The target was a DUF4440 domain-containing protein: MQAAVDGEMRLLDPEVRASPDRVLELLDPEFTEIGASGRWWDVESILTVTSGGSISPESPVKVSDMSGAVLAPGIVHLTYFADNQGRRVWRSSLWRSTETGWRLYFHQGTSAG

The starting binder was a nanobody, numbered sequentially along its chain: QVQLQESGGGLVQAGGSLRLSCTTSGFDIDSYILSWFRQAPGEEREFVGAIIASRGTTYYADSVKGRFTISRDNAKNTFYLQMNSLKTEDTAVYYCAARRLRLYEEGPDDSYAYWGQGTQVTVSS

In silico complex, binder last:
Amino acid sequence: MQAAVDGEMRLLDPEVRASPDRVLELLDPEFTEIGASGRWWDVESILTVTSGGSISPESPVKVSDMSGAVLAPGIVHLTYFADNQGRRVWRSSLWRSTETGWRLYFHQGTSAG
Amino acid sequence: QVQLQESGGGLVQAGGSLRLSCTTSGFDIDSYILSWFRQAPGEEREFVGAIIASRGTTYYADSVKGRFTISRDNAKNTFYLQMNSLKTEDTAVYYCAARRLRLYEEGPDDSYAYWGQGTQVTVSS
């Protein structure tokens, strides 16, 4: 439980998010995410995306209503509310234990308006 | 501001080697994924490989694995694409790019890559 919560909070930390290495070491090799655009992402597509755009500094995320459930040995489901400068999202993460530590297996956010 | 500039392109015979350089400025390269892409005439831009600058971890497209190597020079804000055993199919404009890893996507306009101008590599038979 606590290791998954700690991992999620690290993935929300601006300093960690600004370091690709630190993010990638917390991702499961089979990691997937459904983004707000409805696109499925995996580790490869995150590394290979070709879209252009501006790069903004990472900003702090306010987390509330963190809830966790141990669904099976080594499998934790987290849900929480995130507020990133007024962008409000309910987030869901599945974490699993591996020989090298806890890894994020799946993530999805849903806009709260 | 953020700038990337490729150099080292040219004409080379099949089987030969060429090293491309990408000089960067305006950002801390350790906070980025540094990548090479290529585009042949009439085709879409294709991923070649990437380096995570802070650890030196590299990733390659299957078509170039074992022939191409990406490296960096911390002292010069420069990263390289070493291309060996070149084939005529490697002929393309090569672009370097810098991007952040974007996790927890928040929309279709959540794009964040900077691109160089491109350098031509031509492999003759």

All structures and effects on binding below are computed predictions, plausible perhaps, but never measured.

The first step introduced E106D in the binder's CDR3, and the predicted effect was neutral. Glu106 had formed salt bridges with target Arg87 and Arg91. The shorter aspartate kept the former and traded the latter for a hydrogen bond to target Asn84, apparently an even exchange. The starting sequence remained the working design.

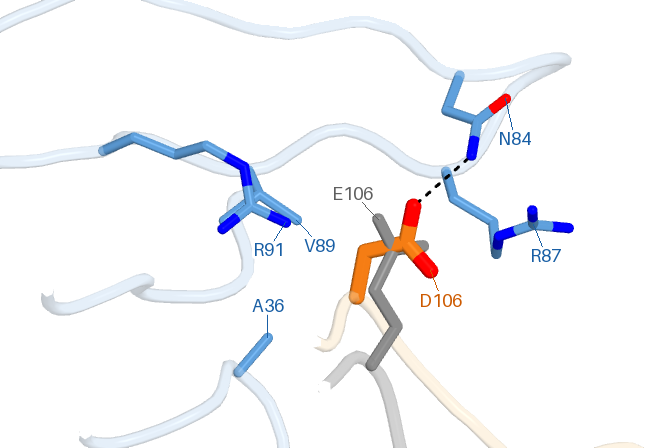
E106D, with the old side chain in gray, the new one in orange, and target residues including Asn84, Arg87 and Arg91 in blue. In every panel, a dashed line is a polar contact in that particular model; only those that persist from model to model count as bonds in the text.

The second step combined S31T, Y112P and Y114R, with a positive predicted effect. In CDR1, Thr31 rested against target Ala18, whose backbone the serine had hydrogen-bonded. Both CDR3 replacements gave up the tyrosines' contacts with target Ile55, while binder Asp109 gained a hydrogen bond to the backbone of target Gly52. The loop may have settled more favorably, but no single mutation could be credited. All three were carried forward.

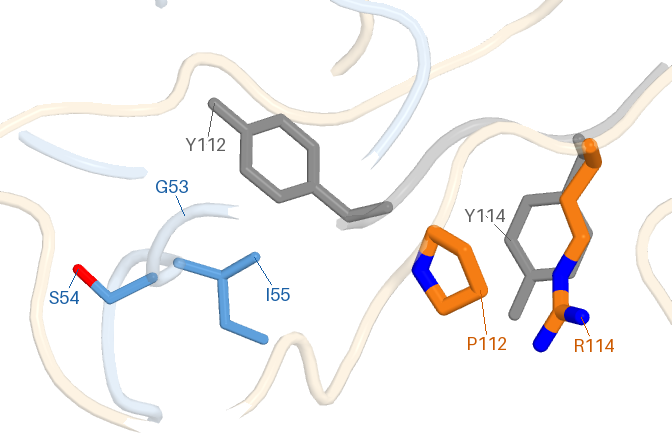
Y112P and Y114R beside target Gly53, Ser54 and Ile55.

Next came I52W, R99K and R100K, together predicted to be neutral. The larger Trp52 in CDR2 extended its reach to target Leu24 and Leu47. Lys99 hydrogen-bonded to the target backbone at Leu47 and Val49 as well as Ile46, while Lys100 found no lasting partner. Contacts lost elsewhere, including that of binder Leu103 with target Leu27, may have offset these gains. The working design was unchanged.

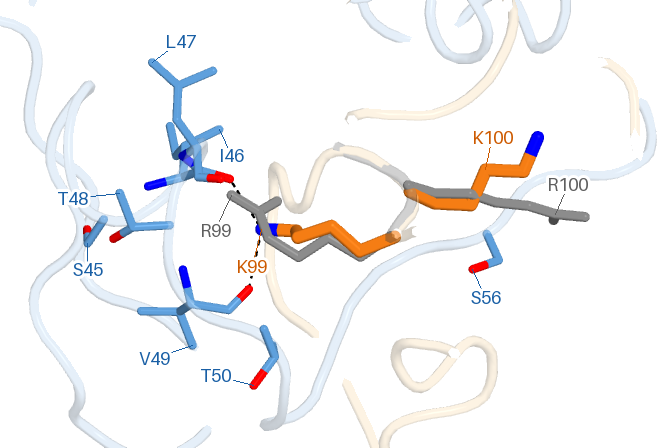
R99K and R100K near target Ile46, Leu47, Val49 and Thr50.

For E105L, the predicted effect was strongly negative. Glu105 in CDR3 had lain against target Gly35 and Trp41, hydrogen-bonding to Ser37, Trp41 and the backbone of Ala36 and Ser37. The variant could not be placed reliably on the target and was dropped. Leucine presumably surrendered the side chain's hydrogen bonds without offering anything useful in exchange.

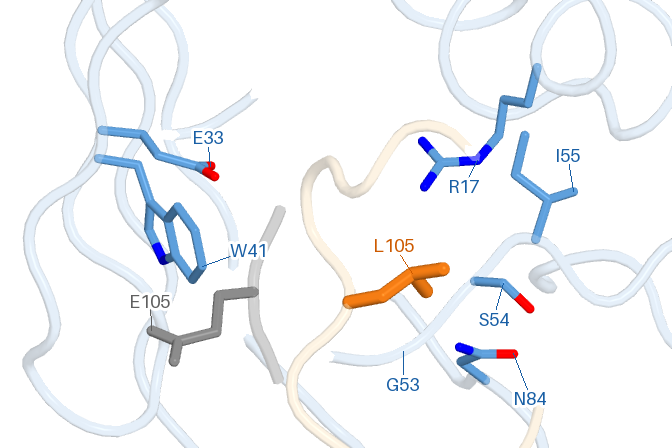
E105L with target Glu33, Trp41 and Gly53 to Ile55.

The fifth step joined T31S, R99H and L101F, and its predicted effect was also strongly negative. Ser31 only grazed target Ala18, and His99 moved from the arginine's target partners, Ile46 and Val49, to Leu47 and Thr50. Phe101 occupied the same hydrophobic target patch as leucine (Pro20, Val23, Leu24 and Ile46) and also reached Leu27. The contacts did not identify a culprit, and none of the mutations was kept.

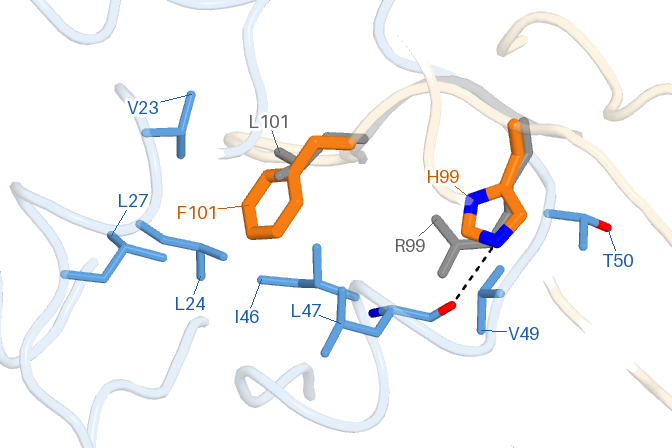
L101F and R99H among target Val23, Leu24, Leu27, Ile46 and Leu47.

L101F was then tried with E106D and D110E, giving a negative predicted effect. Phe101 again covered the hydrophobic patch, Asp106 formed a salt bridge with target Arg87 in place of Arg91, and Glu110 made no persistent contact. The recurrence of phenylalanine suggested that a rigid ring fitted the patch poorly, although it was never tested alone. This set was also discarded.

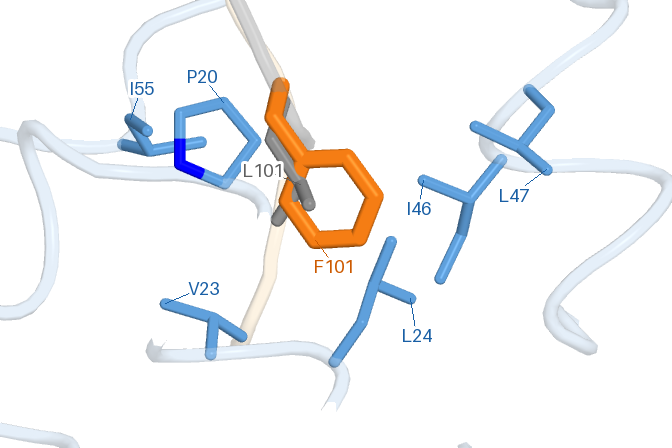
L101F against target Pro20, Val23, Leu24 and Ile46.

The seventh step, L101I alone, had a positive predicted effect. Isoleucine touched the same target residues as leucine, while binder Ala113 gained packing and a backbone hydrogen bond with target Thr50. Branching closer to the main chain may have steadied CDR3 while preserving an aliphatic surface of the same size. Ile101 entered the working design.

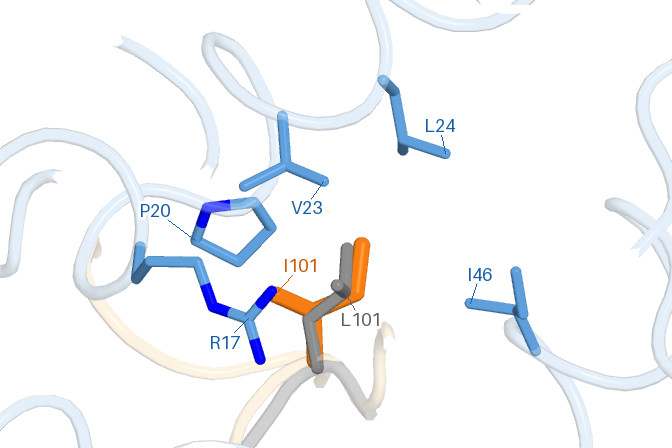
L101I with target Pro20, Val23, Leu24 and Ile46.

With G107W, the predicted effect was negative. Gly107 had only brushed target Gly53 and Arg87, and the large indole likewise made little contact, while binder Ala113 stopped packing against target Thr50. Glycine, which was retained, may have allowed a loop shape less accessible to tryptophan.

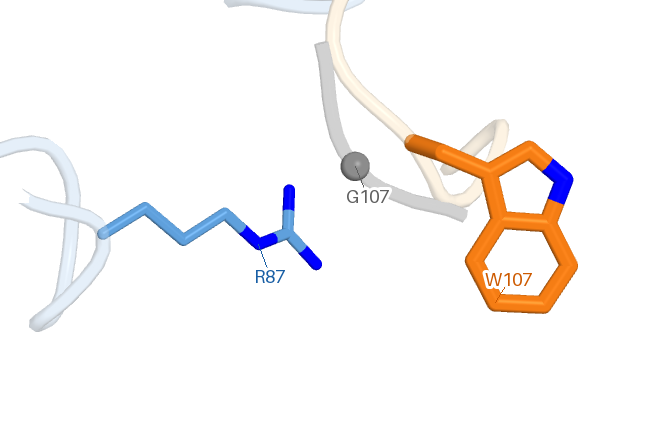
G107W near target Arg87.

E105D, D109P and D110E together produced a strongly negative predicted effect. The shorter Asp105 still reached target Ser37 but lost the hydrogen bonds to Ala36 and Trp41. Pro109 lost the bond to the backbone of target Gly52, and Glu110 lacked the salt bridge that Asp110 had by then formed with target Arg87. Any of these losses could have contributed, and the working design stood.

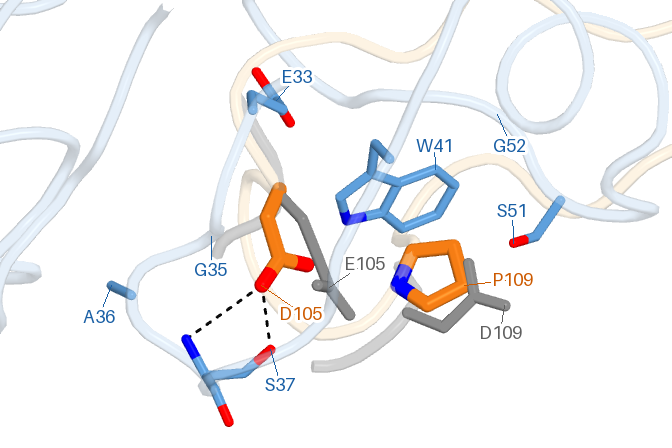
E105D and D109P with target Ala36, Ser37, Trp41, Ser51 and Gly52.

The tenth step comprised R99H, R102P and E106F, and the prediction was strongly negative. His99 and Pro102 gave up the arginines' hydrogen bonds to the target backbone. Phe106 packed widely, reaching target Leu12 and Val61, but could not form the salt bridge with Arg91. Neighboring binder Glu105 also lost its main-chain bonds to target Glu33 and Ala36, suggesting a displaced loop. The variant was set aside.

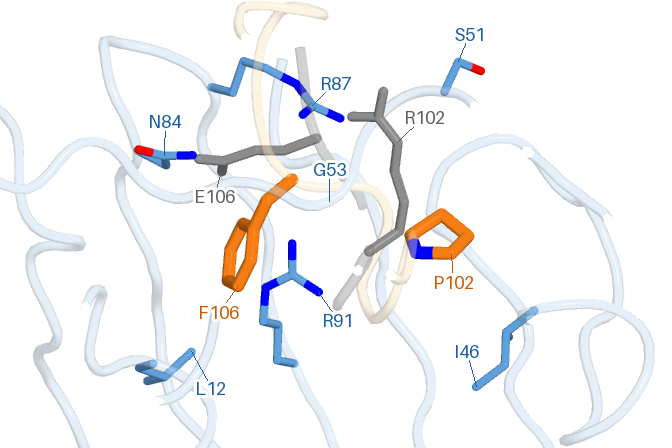
E106F and R102P, with the old binder laid onto the new pose, near target Leu12, Ile46, Asn84 and Arg91.

S54Y, E105L and E106Y followed, with a strongly negative predicted effect. Binder Ser54 had hydrogen-bonded to target Asp21, and the glutamates had engaged target Ser37, Trp41, Asn84 and Arg91. No trustworthy arrangement of the complex emerged, and the set was rejected. E105L alone had done the same earlier and may have been sufficient here.

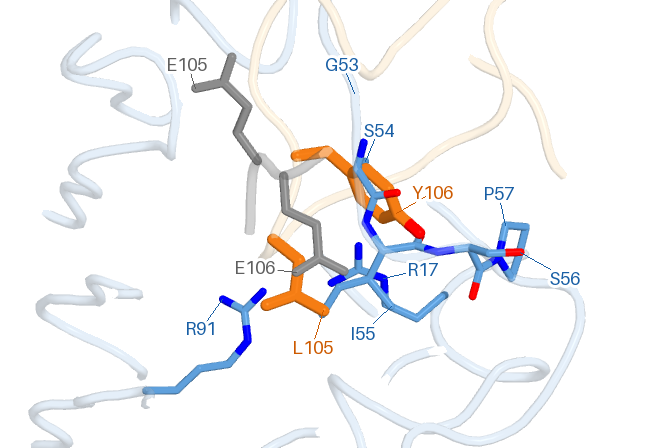
E105L and E106Y, with the variant laid onto the earlier design's pose, near target Arg17, Ile55 and Arg91.

In the twelfth step, I52R, R102Q and E105S were predicted to have a strongly negative effect. The binding mode was again uncertain, so new contacts could not be read. Arginine put a charge where Ile52 had met target Pro20, Asp21 and Leu24, while glutamine and serine shortened CDR3 residues that had hydrogen-bonded to the target. Their contributions could not be separated, and none was adopted.

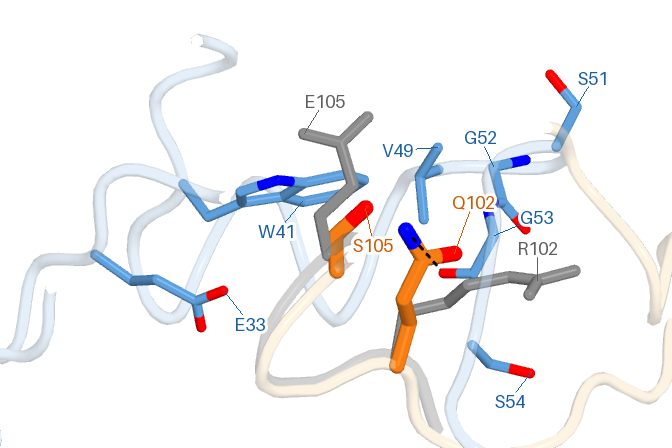
E105S and R102Q with target Glu33, Trp41, Val49 and Gly52.

The combination of Y59H, R99M and E105Y had a neutral predicted effect. His59 gained contact with target Leu47, and Met99 replaced hydrogen bonds with packing against target Leu47 and Thr50. Tyr105 lost the bonds to target Ser37 but preserved the main-chain bonds to Glu33 and Ala36 and lay against Trp41. Glutamate was thus replaceable in this context, perhaps because aromatic packing or the accompanying mutations compensated. The working design stayed as it was.

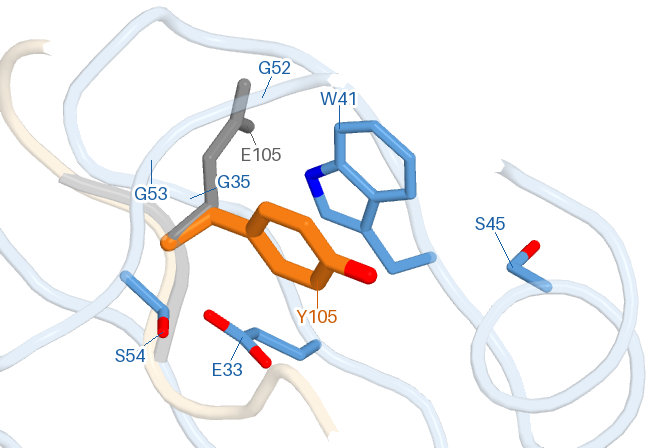
E105Y beside target Glu33, Trp41 and Gly52.

The single CDR1 mutation I33Y gave a strongly negative predicted effect. Ile33 had touched target Pro20, whereas tyrosine reached target Leu47 and hydrogen-bonded to its backbone. Binder Ala113 meanwhile lost its hold on target Thr50, so the larger ring may have shifted how the nanobody sat. Isoleucine was kept.

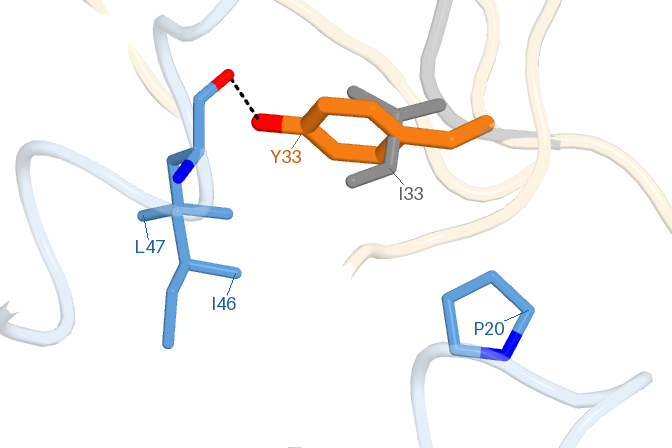
I33Y with target Pro20, Ile46 and Leu47.

For T31W, R102Y and P112K, the predicted effect was likewise strongly negative. Trp31 covered target Ala18 and Ser19, and Lys112 had no stable partner. Tyr102 met target Trp41 but lacked the arginine's bond to the Gly52 backbone. Binder Asp109 and Ala113 also lost contacts with target Gly52 and Thr50, suggesting a looser fit along that loop. These mutations were not retained.

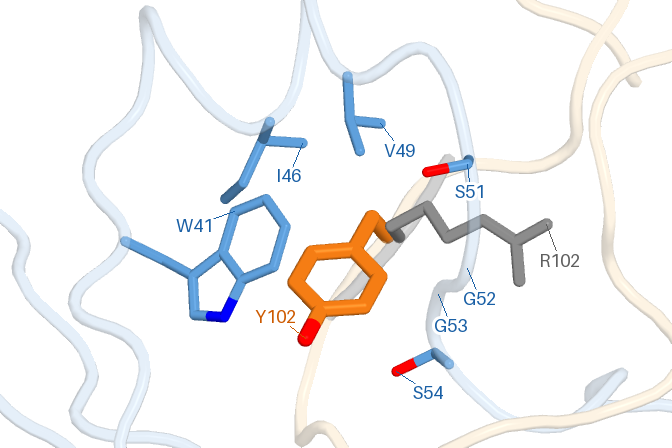
R102Y near target Trp41, Val49 and Gly52 to Ser54.

The sixteenth step brought Y32V, R99Y and E106Q, and the predicted effect was positive. Val32 gathered around target Ile55 together with binder Val2 and Phe27. Tyr99 kept a hydrogen bond to the backbone of target Leu47 and lay against Leu47, Thr50 and Gly53. Gln106 gave up the salt bridge with target Arg91 but still hydrogen-bonded to Asn84. Better packing along the target loop was a plausible explanation, although no mutation was isolated. All three were kept.

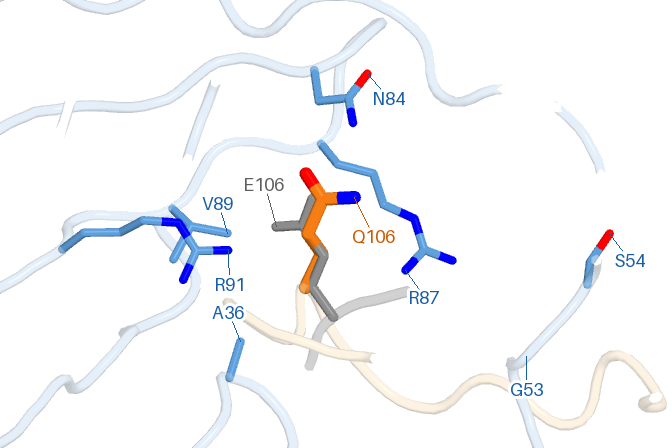
E106Q with target Asn84, Arg87 and Arg91.

The resulting design was the best overall, with a strongly positive predicted effect relative to the start. It carried S31T, Y32V, R99Y, L101I, E106Q, Y112P and Y114R, and its interface was modelled with confidence.

Its sequence was: QVQLQESGGGLVQAGGSLRLSCTTSGFDIDTVILSWFRQAPGEEREFVGAIIASRGTTYYADSVKGRFTISRDNAKNTFYLQMNSLKTEDTAVYYCAAYRIRLYEQGPDDSPARWGQGTQVTVSS

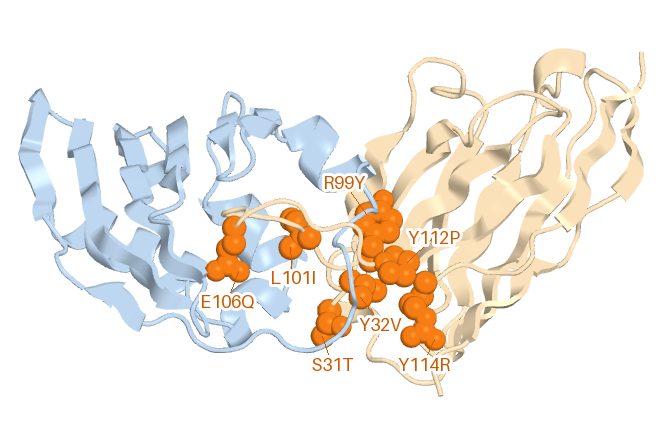
The whole final complex, with the target in pale blue, the binder in pale orange and the side chains that differ from the start as orange spheres.

Against this target, the predictions favored an interface carried by CDR3. Binder position 101 was best served by isoleucine on the target's Pro20, Val23, Leu24 and Ile46 patch. Binder Leu103 and Tyr104, never varied, covered target Leu11, Leu12, Leu27 and Phe31. Position 105 appeared to need a residue that preserved main-chain bonding to target Glu33 and Ala36, as glutamate did and tyrosine did in one combination. Position 106 accepted polar side chains reaching target Asn84, without requiring a charge. Along target Leu47 to Ile55, the favored arrangement combined binder Val32, Tyr99 and Arg102.

The predictions disfavored leucine at binder position 105, tyrosine at 33 and tryptophan at 107. Less certainly, since they appeared only in combinations, they also disfavored phenylalanine at 101, histidine at 99 and replacing Arg102. Extra contact from a larger side chain was not in itself a sign of better predicted binding.